A proline at the start of a helix, just beyond a loop bearing two aspartates, marked the site addressed on the DUF2267 domain-containing protein from Halomonadaceae. A neighbouring helical stretch added glutamines and further acidic side chains to this surface. The binder was a nanobody (VHH), and each trial made one swap in the current lead, the best design up to that point. All structures were computed, and the consequence of each swap was judged from the modelled interface rather than measured.

The target had the sequence: MSDNGLEVFDRTLHTTHVWLDDVMQDTDASRQTAWHLLGTVLRNLRDCLPTSLTAHLGAQLPLLLRGAFFERWQPSEQPERTRHQETFLQRVDEEMAKTKQDIDPATATRAVFATLARHIDSGQVEKVKGSLHKELVALW

The starting nanobody had the sequence: DVQLQESGGGLVQAGGSLRLSCAASGSISSLRMMGWWRQAPGKEREFVARIWKGGSTYLADSVKGRFTISIDSAENTLALQMNRLKPEDTAVYYCFAWNGVNYWGQGTQVTVSS

In silico complex, binder last:
Amino acid sequence: MSDNGLEVFDRTLHTTHVWLDDVMQDTDASRQTAWHLLGTVLRNLRDCLPTSLTAHLGAQLPLLLRGAFFERWQPSEQPERTRHQETFLQRVDEEMAKTKQDIDPATATRAVFATLARHIDSGQVEKVKGSLHKELVALW
Amino acid sequence: DVQLQESGGGLVQAGGSLRLSCAASGSISSLRMMGWWRQAPGKEREFVARIWKGGSTYLADSVKGRFTISIDSAENTLALQMNRLKPEDTAVYYCFAWNGVNYWGQGTQVTVSS
Repeated sequence: MSDNGLEVFDRTLHTTHVWLDDVMQDTDASRQTAWHLLGTVLRNLRDCLPTSLTAHLGAQLPLLLRGAFFERWQPSEQPERTRHQETFLQRVDEEMAKTKQDIDPATATRAVFATLARHIDSGQVEKVKGSLHKELVALW
Repeated sequence: DVQLQESGGGLVQAGGSLRLSCAASGSISSLRMMGWWRQAPGKEREFVARIWKGGSTYLADSVKGRFTISIDSAENTLALQMNRLKPEDTAVYYCFAWNGVNYWGQGTQVTVSS
């Protein structure tokens, strides 16, 4: 059960695979692609949230995904701004193009948001949705 | 550099149909996304529909079931078929395209009378 004798490794891998499986099912993507989709969408969502809400959401993520979530984070006091769906999806696509992912960014975003809604406390999900522009909420 | 030209707008009675077209000055197969936005007087521009280069589509909830977005590769055009039009669909409709930068058309007026 434990990887190298630490139960936390086994739990972290298992939990991360559950999230990857959800995304793979919704997008028909490979496991490696699902990892890129999760990280890309989560970081772009992070940038739309107030800092305190980012911290609260991050605390509920699986350990490996929490690391990806905070990667390259520049926590300024303001959210990047409430964004049009168009701008959000274009930023997701910019990152996906850099990692050679050719998946519809709207499909990727919906899959990651659905995965969040399934695994994160429902009250936390509602707080996140309440801080977003209505056009982004529509992707949930 | 891509230039977009909309056509097909006009006046139509509620319940009617219109088909908008958007011609691109280069192969649309080189674009990652294309779509339609609209802006009613005094309101912010709002998303209508998007098609990804692989053919998958996404439509705003307000137009689902009434509007269809498609690409005509032979004509090198993007189309928006608008059925069962309502007065609240009245707006200037803009074609857009995305390939790392945004490209916008000049817009075409759609007016739906009651």

Residues were numbered sequentially along each chain, not by an antibody scheme. In the starting model, the binder's Trp52 lay against the target's Asp93 and the stretch from Asp102 to the proline, Pro105. All three complementarity-determining regions (CDRs) met the target, as did part of the framework.

The first trial, M33I in CDR1, raised predicted affinity. Methionine had rested against the target's Pro105, which the shorter, branched isoleucine only grazed. Elsewhere, the binder's Tyr58 left the target's Gln85 for contact with Ala106 and a hydrogen bond to Thr107, while the binder's Trp37 parted from the target's His84. The benefit may therefore have come from a resettling of the wider interface. This variant became the current lead.

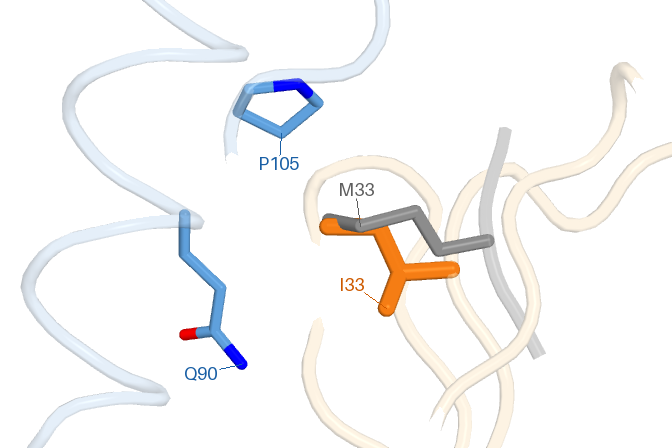
The M33I swap is shown beside the target's Gln90 and Pro105, with the old side chain in gray, the new one in orange and target residues in blue. Throughout, dashed lines are the polar contacts of just the one model drawn; the text counts only contacts that most of the models share.

With R50L in CDR2, predicted affinity fell. Arginine had formed a hydrogen bond to the target's Gln85 and lain against Leu89. Leucine, whose side chain cannot form hydrogen bonds, scarcely reached either, and the bond from the binder's Ser56 to the target's Asp104 also disappeared. The lost polar contacts were the likely cost, and the swap was dropped.

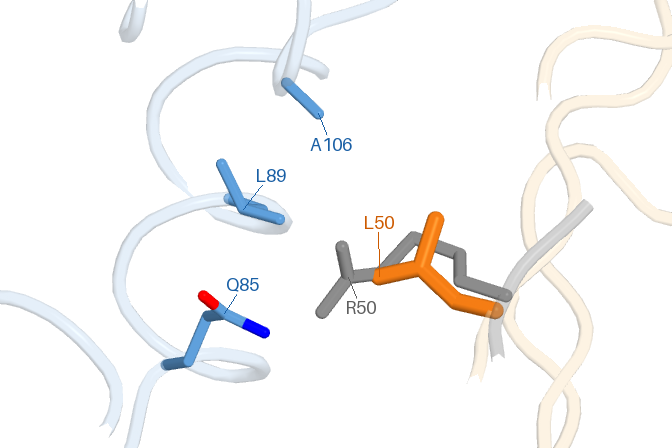
R50L is shown with the target's Gln85, Leu89 and Ala106.

Y58K, also in CDR2, gave a far poorer predicted binder and was set aside. In the current lead, tyrosine made hydrogen bonds to the target's Asp104 and Thr107 and leaned on Asp104, Ala106 and Arg110. The lysine variant could not be placed reliably on the target, so its contacts were unknown, although a positive charge close to Arg110 may have been unfavorable.

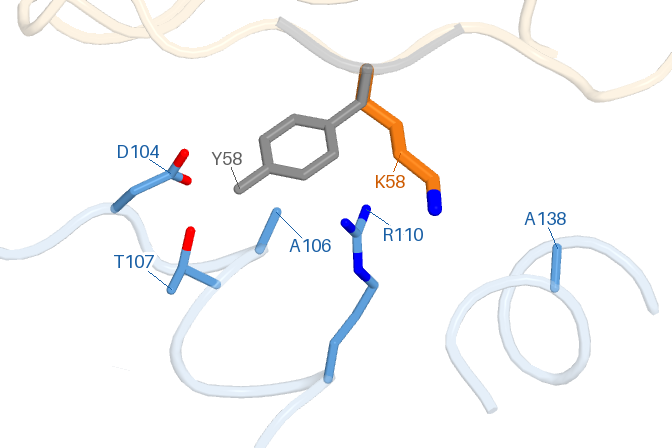
Y58K is laid onto the earlier design's pose, among the target's Asp104, Ala106, Thr107 and Arg110.

At the same position, Y58M was predicted to be roughly neutral. Methionine gave up the tyrosine's contacts and settled against the target's Leu139, while the binder's Trp98 gained contact with the target's Glu94. Nonpolar packing could apparently stand in for the ring and its hydrogen bonds, which suggested that lysine's difficulty lay more in its charge. The current lead retained Tyr58.

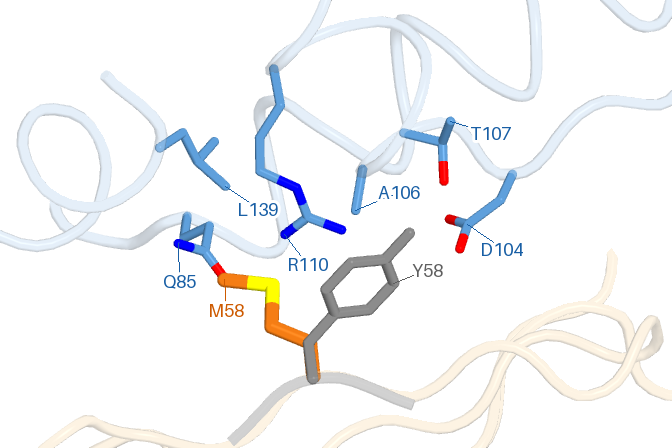
Y58M appears with the target's Asp104, Thr107, Arg110 and Leu139.

Predicted affinity fell sharply with R32Y in CDR1. Arginine had lain along the target's Asp93 and formed salt bridges with both Asp93 and Asp102, whereas the variant had no dependable binding orientation. An uncharged ring cannot balance two carboxylates, which plausibly explained the loss, and Arg32 stayed.

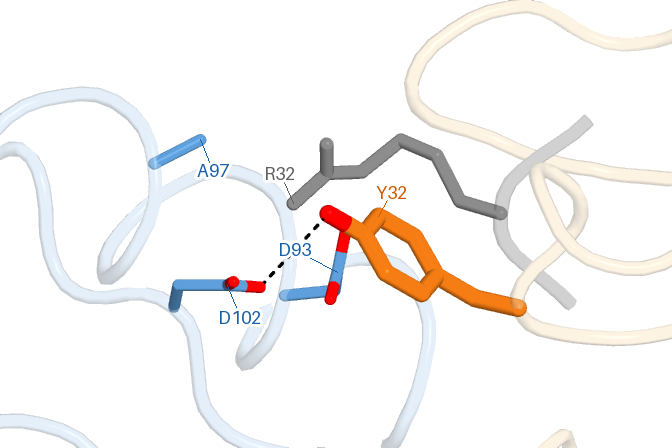
R32Y is drawn beside the target's Asp93, Ala97 and Asp102.

The CDR2 swap S56T left predicted affinity essentially unchanged. Serine's hydrogen bond to the target's Asp104 gave way to a marginal contact, even though threonine also carries a hydroxyl. A new salt bridge between the binder's Arg50 and the target's Glu86 may have compensated. The swap was not carried forward.

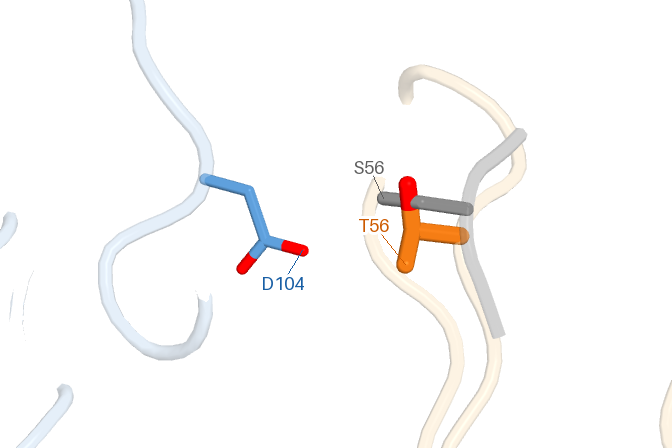
S56T is shown next to the target's Asp104.

I33L was predicted to be strongly deleterious. Isoleucine had only brushed the target's Pro105, yet its isomer left the model without a trustworthy complex. The contacts did not explain so large an effect from moving a side-chain branch, and Ile33 was retained.

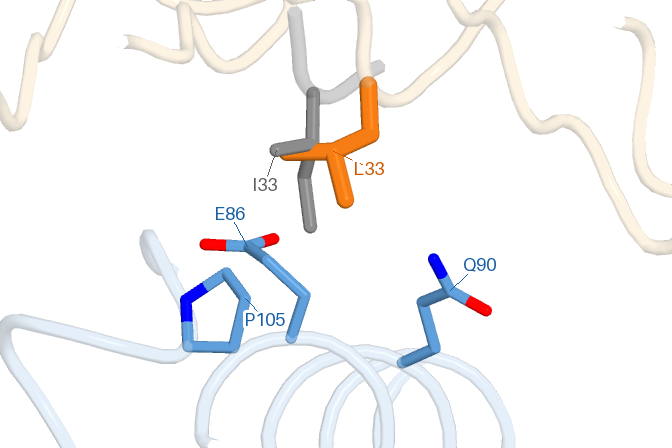
I33L appears with the target's Glu86, Gln90 and Pro105.

The variant carrying K53T in CDR2 was expected to be a much weaker binder and was discarded. Lysine had formed a salt bridge with Asp102 in the target's loop. With the short, neutral threonine no reliable arrangement emerged, suggesting that this charge pair helped to position the nanobody.

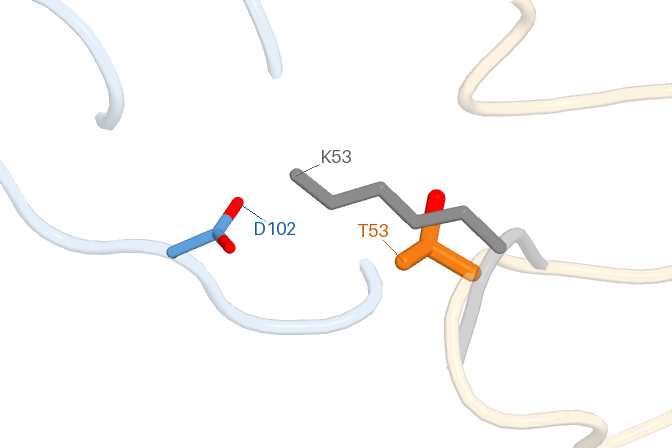
K53T is superimposed on the earlier design's pose beside the target's Asp102.

With K53N, predicted affinity was also far lower. Asparagine made no persistent contact in place of the salt bridge, and the binder's Tyr58 lost its hold on the target's Ala106 and Thr107. Together, the two swaps implied that polarity alone was insufficient here without lysine's charge or reach, and Lys53 remained.

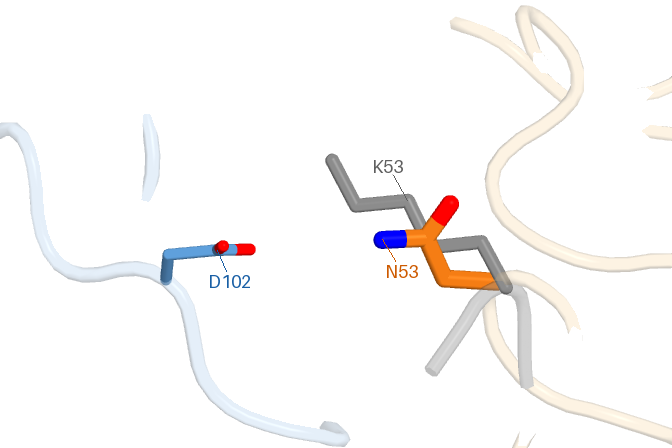
K53N is shown with the target's Asp102.

R50V lowered predicted affinity greatly and was not kept. Valine is short and nonpolar, and presumably could reproduce neither arginine's hydrogen bond to the target's Gln85 nor its contact with Leu89. The modelled complex was too uncertain to confirm this.

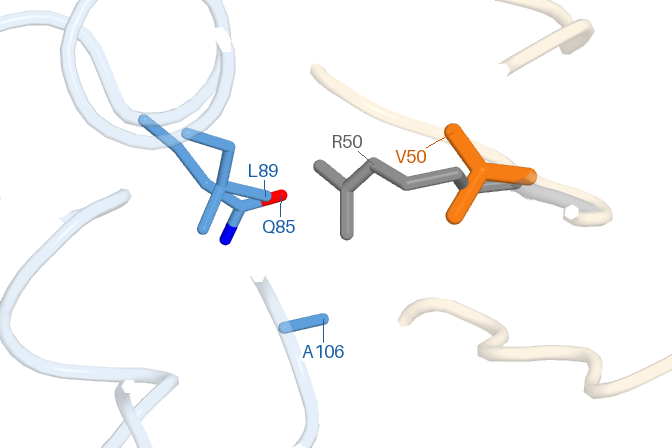
R50V is placed on the earlier design's pose with the target's Gln85, Leu89 and Ala106.

In CDR2, W52R produced a much poorer predicted binder. Tryptophan had spread across the target's Asp93, Asp102, Ile103, Asp104 and Pro105, and the arginine variant found no well-defined position. Although a positive charge might seem suited to so acidic a patch, the broad, flat indole ring probably mattered more. Trp52 was preserved.

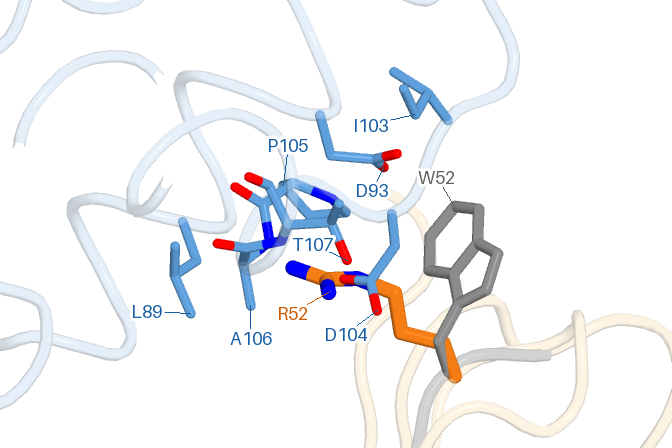
W52R is laid onto the earlier design's pose near the target's Asp93, Ile103, Asp104 and Pro105.

I33V caused a steep fall in predicted affinity and was rejected. Valine kept isoleucine's branch point but, being one carbon smaller, lost even the light contact with the target's Pro105. The binder's Tyr58 also lost its hydrogen bond to the target's Thr107, while the binder's Trp98 gained contact with the target's Glu94. These modest shifts hardly accounted for the size of the fall, though branching alone was evidently not enough.

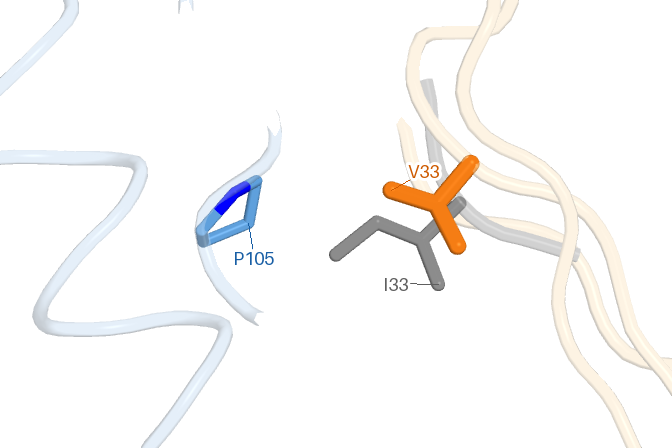
I33V is drawn beside the target's Pro105.

R32M was predicted to be highly deleterious, leaving the current lead as it was. Methionine offers a long, flexible chain but cannot form arginine's salt bridges with the target's Asp93 and Asp102, and the variant's placement was unresolved. As with tyrosine, removal of the positive charge was the simplest explanation.

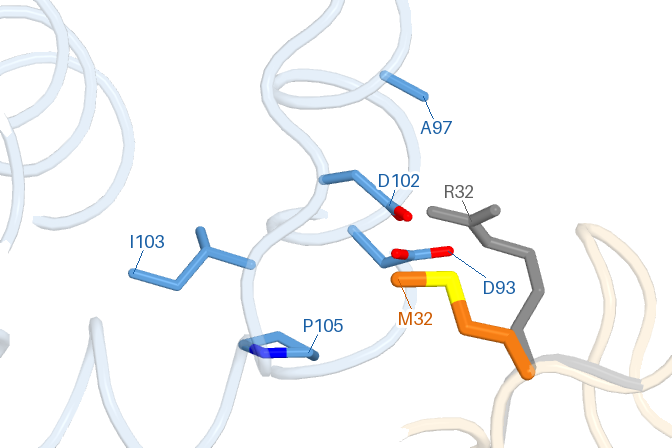
R32M is overlaid on the earlier design's pose with the target's Asp93, Ala97 and Asp102.

Predicted affinity rose with R50H. Whereas arginine had reached the target's Gln85 and Leu89, histidine formed a hydrogen bond to Asp104 and nestled against that residue and Ala106. The binder's Phe47, Tyr58 and Trp98 gained contacts with the target's Gln85, Leu139 and Glu94, respectively, although Tyr58 lost its bond to Thr107. Histidine shares with arginine a capacity for hydrogen bonding that leucine and valine lack, and its compact ring may have fitted the space better. The variant, now carrying M33I and R50H, became the current lead.

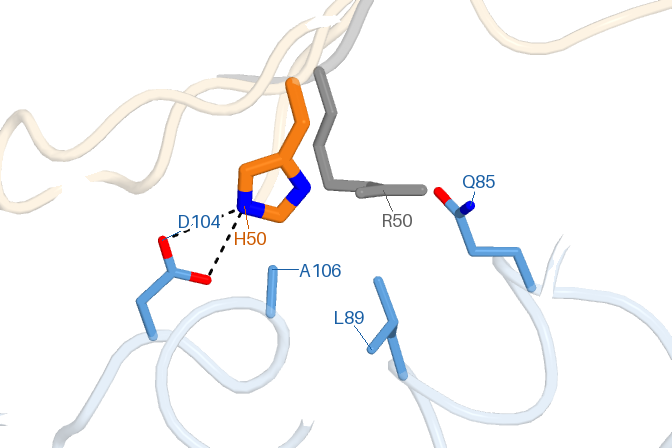
R50H is shown among the target's Gln85, Leu89, Asp104 and Ala106.

F96A, at the base of CDR3, was predicted to be beneficial. Phenylalanine had only skimmed the target's Gln90, and alanine made no lasting contact, so the effect was probably indirect. The binder's Phe47 replaced its Trp37 against the target's Glu135, and the binder's Lys64 no longer lay close to the like-charged Arg110 of the target. Removing the bulky ring may have let the framework sit more comfortably. The swap joined the current lead.

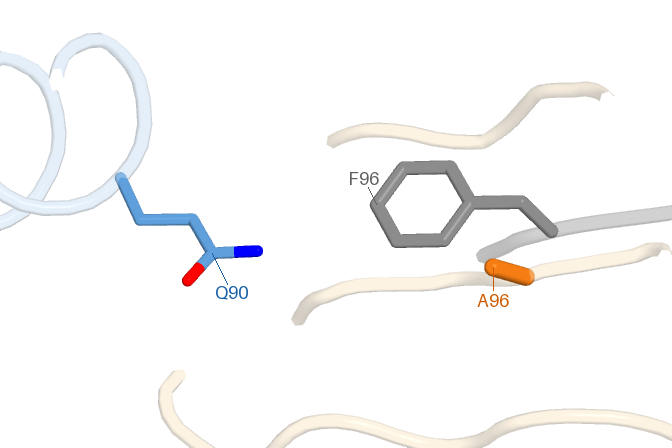
F96A appears beside the target's Gln90.

With W98Y in CDR3, the nanobody was expected to be a weaker binder. Both rings lay against the target's Gln90, but tryptophan's hydrogen bond to Asp93 was exchanged for one from tyrosine to Glu94. The bond to Asp93, or the larger ring, seemed to be worth more, and Trp98 was kept.

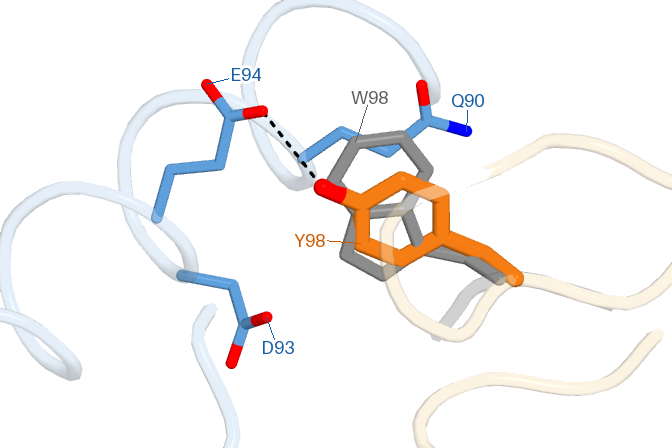
W98Y is drawn with the target's Gln90, Asp93 and Glu94.

I33Q made predicted affinity far lower and was not adopted. In the current lead, isoleucine now rested against the target's Pro105, whereas the glutamine variant yielded no credible complex. A polar amide may have been ill suited to the proline ring, but the leucine and valine results indicated that shape mattered as well.

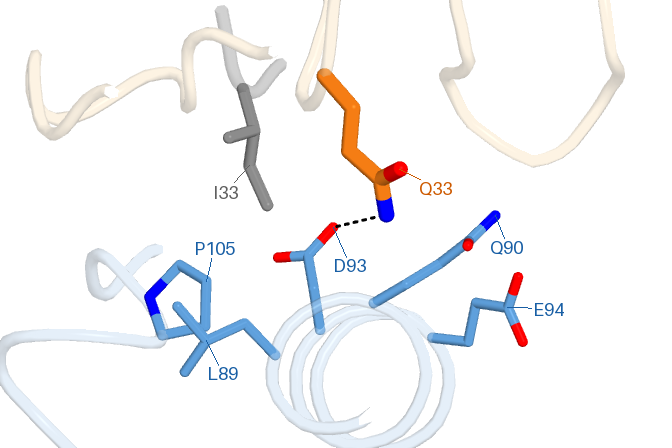
I33Q is shown with the target's Leu89, Gln90, Asp93 and Pro105.

The best design overall combined M33I, R50H and F96A. It was a far better predicted binder than the starting nanobody, and its interface was modelled with confidence.

Its sequence was: DVQLQESGGGLVQAGGSLRLSCAASGSISSLRIMGWWRQAPGKEREFVAHIWKGGSTYLADSVKGRFTISIDSAENTLALQMNRLKPEDTAVYYCAAWNGVNYWGQGTQVTVSS

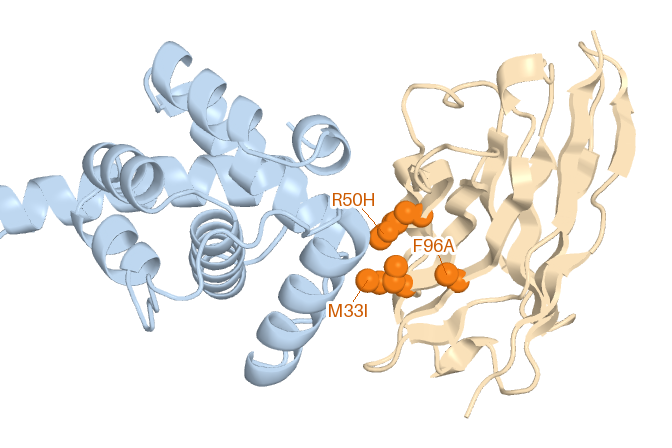
The whole final complex is shown with the target in pale blue, the binder in pale orange and the side chains changed by M33I, R50H and F96A as orange spheres.

Taken together, the predictions favored a binder that met the target's aspartates with positive charges and hydrogen bonds while covering the surface around its proline. The binder's Arg32 paired with the target's Asp93 and Asp102, its Lys53 with Asp102, and its Trp52 spanned the loop as far as Pro105. The binder's His50 and Ser56 bonded to the target's Asp104, while its Trp98 and Asn102 held the helix bearing Gln90 and Asp93. Framework residues Trp37, Glu44, Arg45 and Phe47 extended the interface over the target's Gln85, Glu86, His133 and Glu135, although no swap tested them.

On the binder, the preferred side chains were thus long and cationic at positions 32 and 53, tryptophan at 52 and 98, histidine at 50, isoleucine specifically at 33, and alanine over phenylalanine at 96. Position 56 tolerated threonine, and position 58 accepted either tyrosine or methionine. The predictions argued against neutralizing either salt-bridging CDR residue, placing leucine or valine at 50, or assuming that a conservative swap at 33 would be harmless. Nor did they favor positive charge everywhere, since it was costly at 52 and 58 despite the acidity of the site.